# Fitting a minibinder to an Imm26 family immunity protein

How does a small protein grip a surface that mixes oily side chains, charges and exposed backbone? Nonpolar groups need covering, while any polar group that loses its water needs a new hydrogen-bond partner. That is the problem posed by this site, built from loops, strands and helices, on an Imm26 family immunity protein from Bacillota. Nothing here is measured: every structure and every effect on binding is a prediction.

Target sequence: MPKRIKYNIGDVFAMDLGNNIKGYGRILKIHEPTIFIELYKIDPKSEQTLATLADTESILSIWCSKNGITKGTWSIIGNIPVNDEFKLPDFWKMDAFNPNRIILVKGEHAFEVTERENSYEVPKEKIKDAQPYGIFGEEAVIIRYKFETKKQGLV

Starting minibinder, 90 residues: MKFKFKNVKEYKKQLKLFLGQGKGGYVSESMEELYKELHKLLKELEKTKDPKKREELLKQIRKVVEKLEKLSKEEGYDPERNVSIASYFN

This is the structural model for those sequences.
């Protein structure tokens, strides 16, 4: 059996996005068996370092499976400590029973079943600062990262 | 597929994590009816105290979950359709 890779809050990791493009992320919070990660703005022309990433804006923050890390698919390259005052962002989703309804989720932990008092229907313009709600599988993380990069005109 | 049933809350968490693997966590139009069925079965499970009836509901739930897992492997993830599976477990 292959040994599972250990990880810590603040661990920075690299991801192969294909076409010789690397993505980078950092673990901001752990709620086993899931992790909350931020994904950095992509620079397609250069490989990043811890020093450059420390000053790089993130473009996506999501809960996901730890499997990309523990399987070694995503390579840990170092650690940038996470501020003790870090707070989870707001999240958004389409309502499962009426996708025209946009739901803002103000939660401290997206892993829990949705609490009604922390979820509100809002107009679409109210979610511009919210992150996608859900727990993303390893492949879905890559797809969403590429989508957000493209949608924001960054590549 | 094997999940420990301690209580409905923990069972829902296990199912959500399982269905969210890989490209999971995405709900296509073809999956919507199966997730709605799963939601109904989980609600009925919450109301059901008889152990034999609970066991039958758990069998039905496992069949729906297996169908959803198959579809999630066959279909692509569409990021524009952010219909989180979490909502079907409320």
């Amino acid at each position: 059996m292959p040994k599972r890779i250990k990880y810590n809050i603040g661990d920075v990791f690299a991801m192969d996005l294909g076409n010789n493009i690397k993505g980078y992320g950092r673990i901001l919070k752990i709620h086993e068996p899931t992790i909350f990660i931020e994904l950095y703005k992509i620079d397609p022309k250069s490989e990043q370092t811890l020093a450059t990433l420390a000053d790089t804006e993130s473009i996506l923050s999501i809960w996901c499976s730890k499997n990309g890390i523990t399987k070694g698919t995503w390579s840990i390259i170092g650690n940038i400590p996470v501020n003790d005052e870090f707070k989870l962002p707001d999240f958004w989703k389409m309502d499962a029973f009426n996708p025209n309804r946009i739901i803002l989720v103000k939660g401290e932990h997206a892993f829990e079943v949705t609490e009604r008092e922390n979820s509100y229907e809002v107009p679409k313009e109210k979610i511009k600062d919210a992150q996608p709600y859900g727990i993303f599988g390893e492949e879905a993380v890559i797809i969403r990262y590429k989508f957000e990069t493209k949608k924001q005109g960054l590549v | 597929m094997k999940f420990k049933f301690k209580n409905v809350k923990e069972y829902k968490k296990q199912l959500k994590l399982f269905l969210g693997q890989g490209k999971g966590g995405y709900v296509s139009e073809s999956m919507e009816e199966l997730y709605k069925e799963l939601h109904k079965l989980l609600k009925e499970l919450e109301k059901t105290k008889d152990p034999k009836k609970r066991e039958e509901l758990l069998k039905q739930i496992r069949k729906v979950v297996e169908k959803l897992e198959k579809l999630s492997k066959e279909e692509g993830y569409d990021p524009e359709r952010n219909v989180s599976i979490a909502s079907y477990f409320n």

## The binder's two contact loops

Problem: What does G20T/S84P do? Binder G20 makes a backbone hydrogen bond with target G137, and binder S84 rests against target K93 and Y133.

Solution: Predicted affinity rises sharply, making this the best design so far. T20 keeps the bond and adds packing on target I135, P84 keeps the serine's partners, and binder G24 gains a backbone bond to G137. Added nonpolar contact and a stiffer loop may both help.

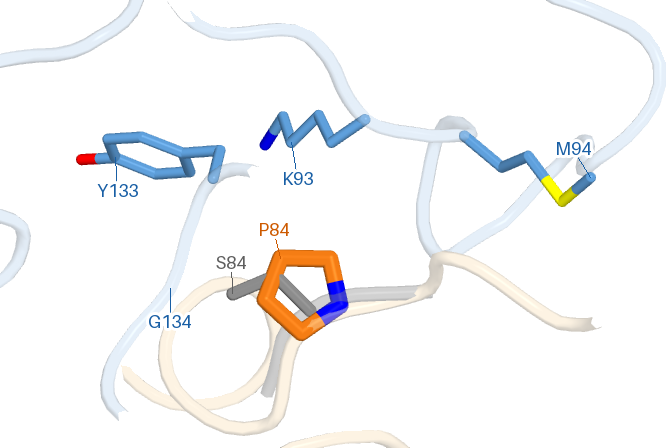
S84P beside target K93, M94, Y133 and G134, with the old side chain gray, the new one orange and target residues blue. Each close-up shows one of several predicted models, with close polar atoms joined by dashes; the description keeps to bonds found in a majority of the models.

Problem: How does T20V/E80Y fare? Binder T20 touches target I135 and G137, while binder E80 lies against target F147.

Solution: The predicted loss is large, and no reliable pose emerges. Valine matches threonine's shape without its hydroxyl, and tyrosine adds bulk; either could be responsible.

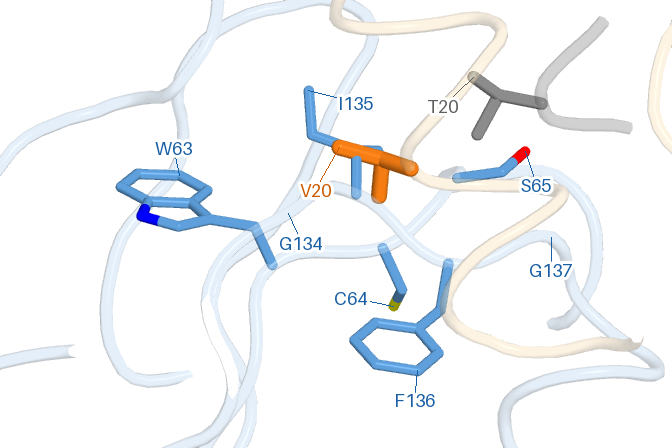
T20V laid onto the earlier pose, near target S65, I135, F136 and G137.

Problem: What about K36M/P79K? Binder K36 leans on target F97. Binder P79 contacts target I143 and F147, and its backbone hydrogen-bonds to R144.

Solution: Predicted affinity falls steeply, leaving the binder's placement uncertain. Removing proline may loosen a loop that needs a fixed shape, though K36M could contribute.

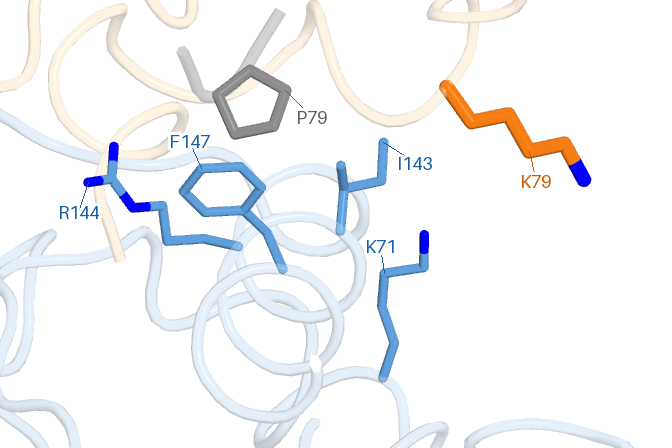
P79K laid onto the earlier pose, near target I143, R144 and F147.

## Around target P33 and F111

Problem: Is there room for L17W/P79Y? Binder L17 nestles against target P33 and F111, and binder P79 against the helix carrying I143 and F147.

Solution: The pair is computed to be strongly unfavorable, with no trustworthy pose. Large aromatic rings may crowd spots that suit compact side chains.

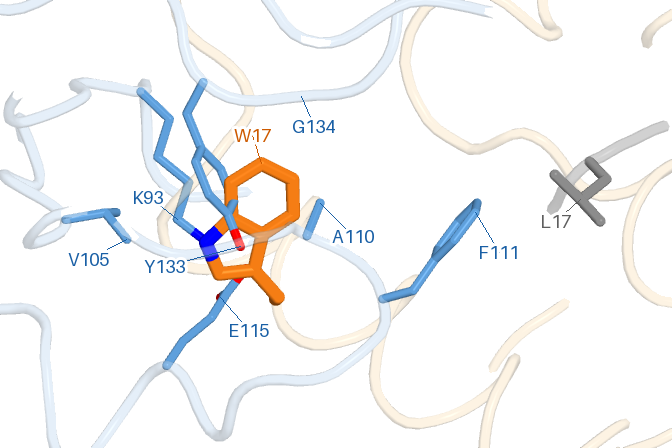
L17W laid onto the earlier pose, with target A110, F111 and Y133.

Problem: What happens with L17G/E80M, which changes the binder's contacts with target P33 and F111 and with target F147?

Solution: Predicted affinity is much lower, and the complex is not confidently modelled. Glycine offers no side chain to cover F111 and can weaken a helix, but its effect cannot be separated from E80M.

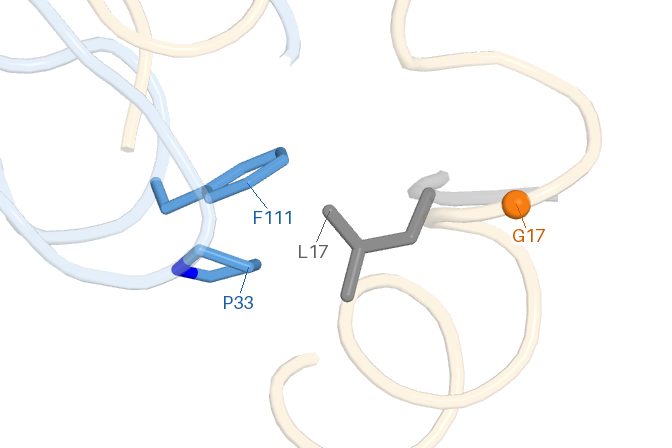
L17G laid onto the earlier pose, beside target P33 and F111.

Problem: And L17V/G24A/P84I? Binder L17 covers target P33 and F111, G24 bonds to target G137's backbone, and P84 meets target K93 and Y133.

Solution: A large predicted loss follows, without a dependable pose. Valine shortens the reach toward F111, while the other substitutions may disturb loop shapes set by glycine and proline.

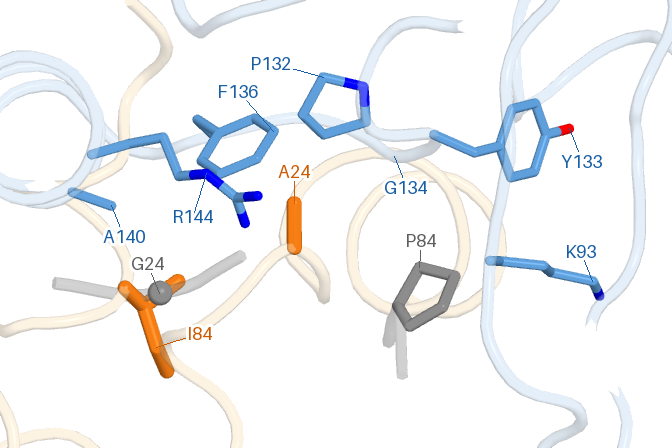
G24A and P84I laid onto the earlier pose, with target K93, Y133, G134 and F136.

## The target's W92 strand and G137 loop

Problem: What does N82H/S87P change? Binder N82 packs against target W92 and hydrogen-bonds to the backbones of W92 and M94. Binder S87 hydrogen-bonds to target K93.

Solution: Predicted affinity falls. H82 keeps the M94 bond, trades the W92 bond for one to Y133's backbone, and adds target P132 and F136 as packing partners. P87 reaches target F111, and binder Y35 reaches target A96. However, binder L17 leaves F111, and G24 and Y88 lose their bonds to the target's backbone. Proline may distort its helix and shift these contacts.

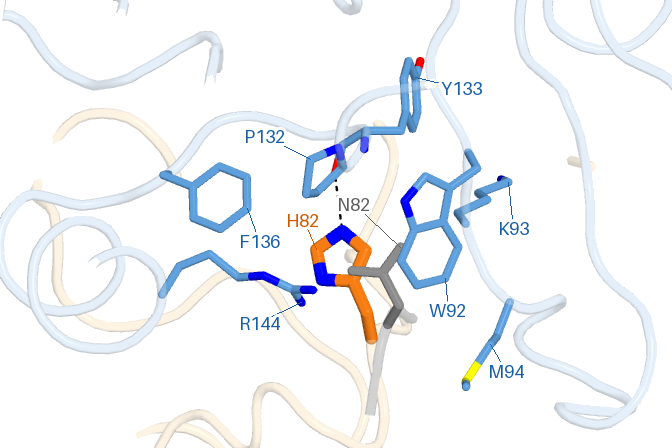
N82H among target W92, M94, P132, Y133 and F136.

Problem: How does Q21N/G22S/E32Y compare? Binder Q21 grazes target G137, and E32 grazes target A96 and P99. Binder G22 makes backbone bonds with target E138, E139 and A140.

Solution: Predicted affinity drops heavily, and no pose can be trusted. G22S is the natural suspect, since such a close approach to the start of a helix may require glycine.

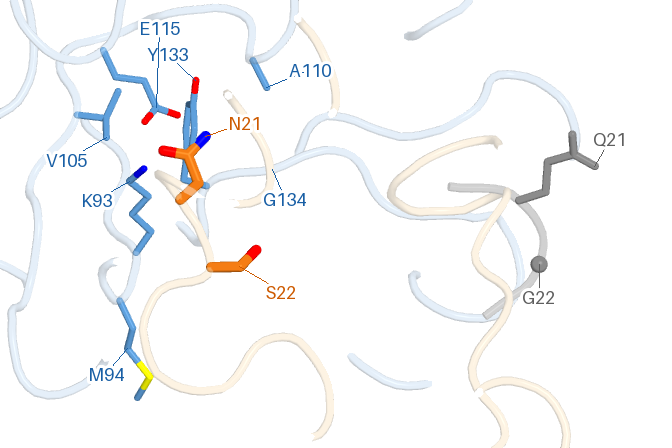
G22S and Q21N laid onto the earlier pose, with target K93, M94, Y133 and G134.

Problem: What comes of G25D/Y26I/A86R? Binder G25 and A86 brush target I135 and A110, respectively. Binder Y26 lies on target F136 and hydrogen-bonds to Y133's backbone.

Solution: The set is computed to be highly unfavorable, and the binder docks differently. D25 now skims target A96, I26 skims A96 and F97, and R86 finds no stable partner. Charged side chains may not fit where small residues sat.

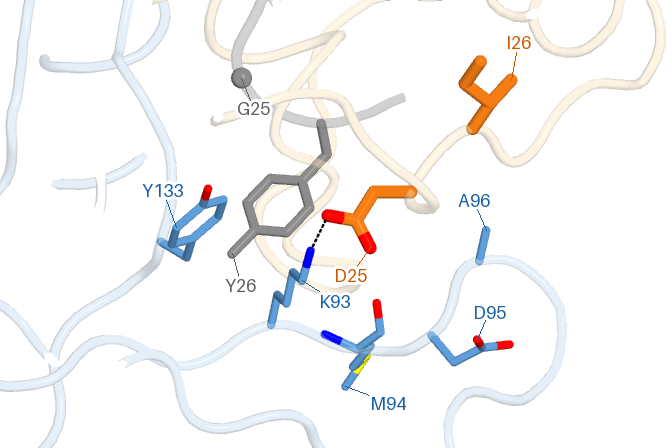
Y26I and G25D near target M94, D95 and A96, with the old binder laid onto the new pose.

Problem: Can N82L/S87L stand in for the binder side chains that hydrogen-bond to target W92 and K93?

Solution: Predicted affinity is far lower, with no convincing pose. Leucine resembles asparagine in size but cannot hydrogen-bond through its side chain, which may leave W92's backbone unsatisfied. S87L could also matter.

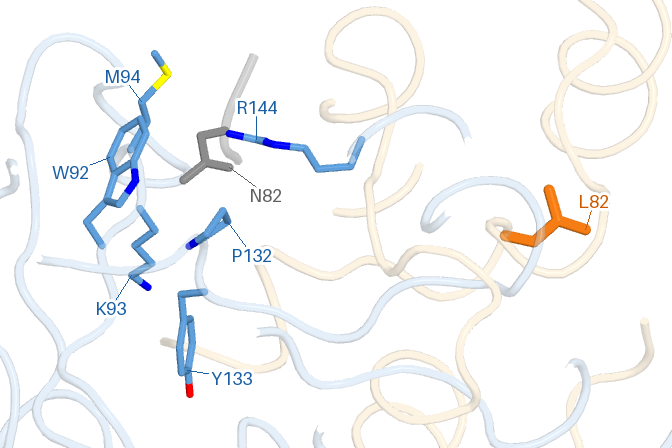
N82L laid onto the earlier pose, near target W92, K93 and M94.

Problem: What about G22N/N82V? Binder G22 bonds to the backbone of target E138 through A140, and binder N82 to that of target W92 and M94.

Solution: This brings a severe predicted loss and an unresolved pose. Adding a side chain at one position and removing an amide at the other could each disrupt backbone recognition.

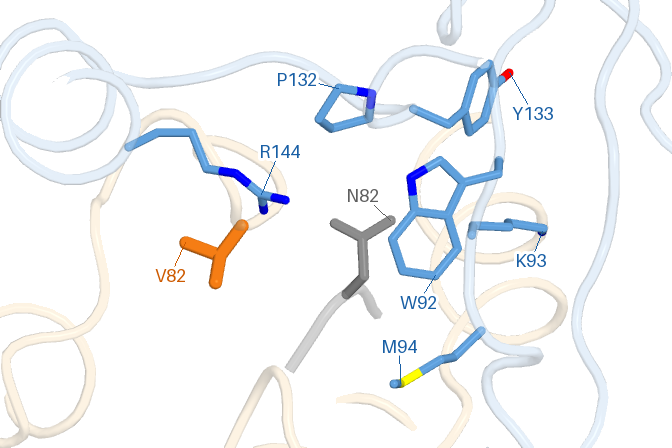
N82V laid onto the earlier pose, near target W92, M94 and Y133.

## The target's aromatic and aliphatic patches

Problem: How does T20R/Y88Q behave? Binder T20 meets target I135 and G137. Binder Y88 covers target A96 and F97 and hydrogen-bonds to A96's backbone.

Solution: Predicted affinity falls a long way, and the docking is uncertain. Arginine may be too long for its spot, and glutamine lacks a ring to lay against F97.

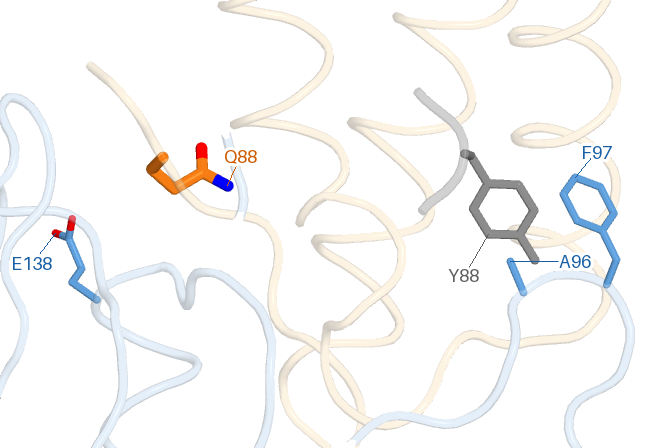
Y88Q laid onto the earlier pose, near target A96 and F97.

Problem: What does H39M/Y77Q do? Binder H39 contacts target F97. Binder Y77 spans target F136, A140, I143 and R144, hydrogen-bonding to R144.

Solution: The predicted loss is large, with no credible pose. Flexible, polar glutamine may cover A140 and I143 poorly, or F97 may prefer histidine's flat ring.

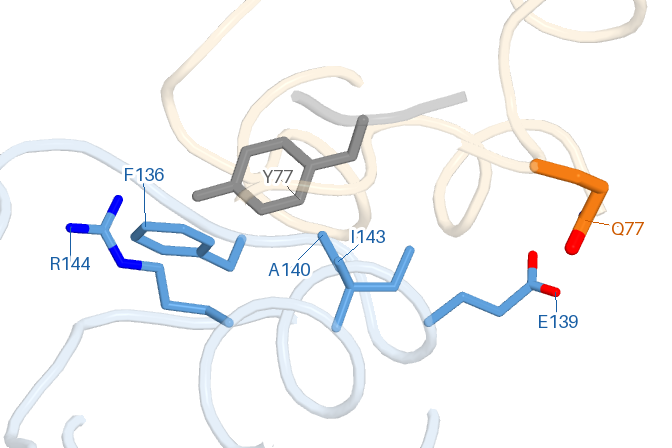
Y77Q laid onto the earlier pose, near target F136, A140, I143 and R144.

Problem: What follows from K16L/Y26I? Binder K16 lies against target F111, while binder Y26 contacts target F136 and bonds to Y133's backbone.

Solution: Predicted affinity rises, and this candidate becomes the best design so far. L16 lightly touches target F111 and V113, and I26 still packs on F136. Binder N82 takes up bonding to Y133's backbone and R81 settles on target M94, although Y77 loses a bond to R144. Removing a charge beside F111 may help. Since Y26I is tolerated here, its earlier loss probably involved G25D or A86R.

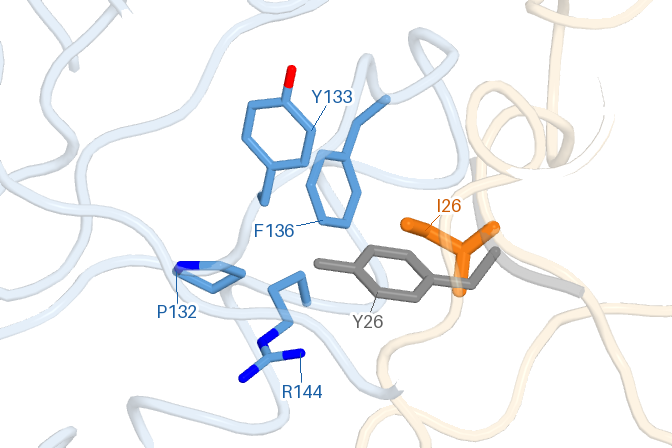
Y26I near target P132, Y133, F136 and R144.

Problem: How does L17I/Y77P/V83I fare? Binder L17 covers target P33 and F111, and V83 covers target M94 and A96. Binder Y77 touches target F136, A140, I143 and R144, bonding to the backbones of A140 and R144.

Solution: The result is a predicted gain, and these substitutions join the best design so far. I17 keeps its partners, I83 extends to target P99, and P77 retains only A140 and I143. Binder T20 and A86 gain packing on target F111 and A110, respectively, while the binder's K36 contact with F97 and S87 bond to K93 disappear. Closer nonpolar fit and a stiffer loop plausibly outweigh the lost bonds.

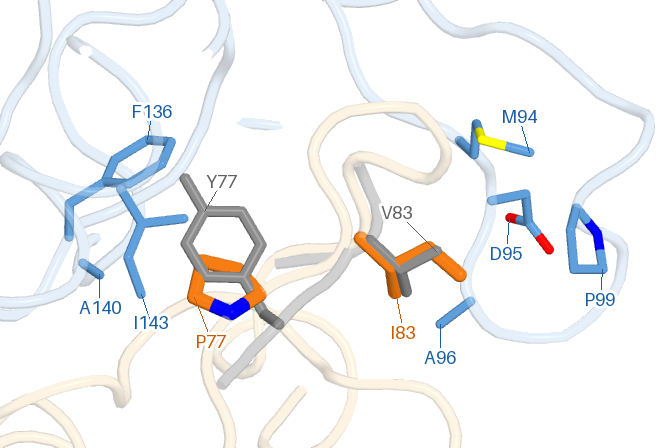
Y77P and V83I with target M94, A96, P99, A140 and I143.

Problem: What is the effect of Q21E/E80S/Y88V? Binder Q21 skims target N67, G137 and E138, and E80 rests on target F147. Binder Y88 packs against target A96 and F97 and bonds to A96's backbone.

Solution: Predicted affinity is much lower. E21 remains peripheral and S80 still meets F147, but V88 has no lasting contact. Other contacts shuffle: binder G22 loses a bond to target E138, R81 leaves target M94, and K13 replaces T20 on target F111. Losing tyrosine's ring and hydroxyl is a likely cause, though E21 might also repel E138.

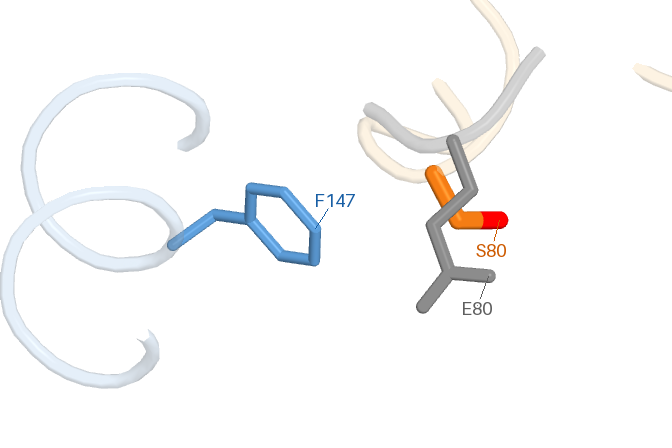
E80S beside target F147.

## What this target wants

The best design overall carries K16L/L17I/G20T/Y26I/Y77P/V83I/S84P. Its predicted affinity is far higher than the starting design's, and its interface is confidently modelled.

Final sequence: MKFKFKNVKEYKKQLLIFLTQGKGGIVSESMEELYKELHKLLKELEKTKDPKKREELLKQIRKVVEKLEKLSKEEGPDPERNIPIASYFN

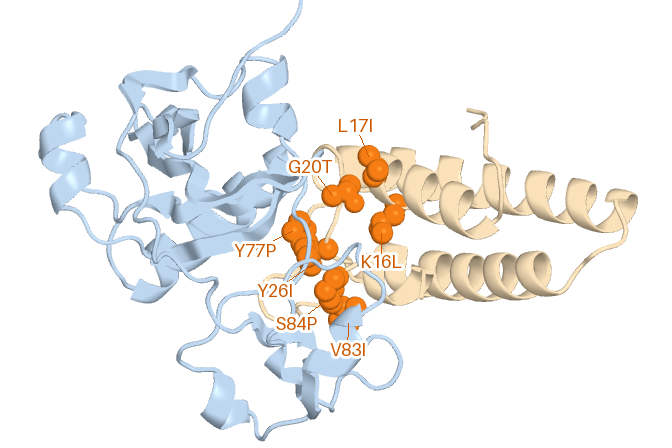
The final complex, with the target pale blue, the binder pale orange and the side chains that differ from the start as orange spheres.

The predictions favor a binder that satisfies the target's backbone. Binder G22 and G24 bond to the stretch from target G137 to A140, N82 to target W92, M94 and Y133, and Y88 to target A96. That suggests keeping both glycines, the small amide and the tyrosine.

Around these, the predictions favor medium-sized side chains with nonpolar surface: binder L16, I17 and T20 on target F111, I26 on F136, and I83 on M94, A96 and P99. Binder prolines suit positions 77 and 79 along the target's A140 to F147 helix, and position 84 against target K93 and Y133. The rings of binder H39 and Y88 cover target F97.

The predictions argue against side chains at the binder's loop glycines, a very large or very small residue at 17, a nonpolar one at 82, and replacing P79 or Y88. Because every candidate combines substitutions, these preferences for individual positions remain inferences.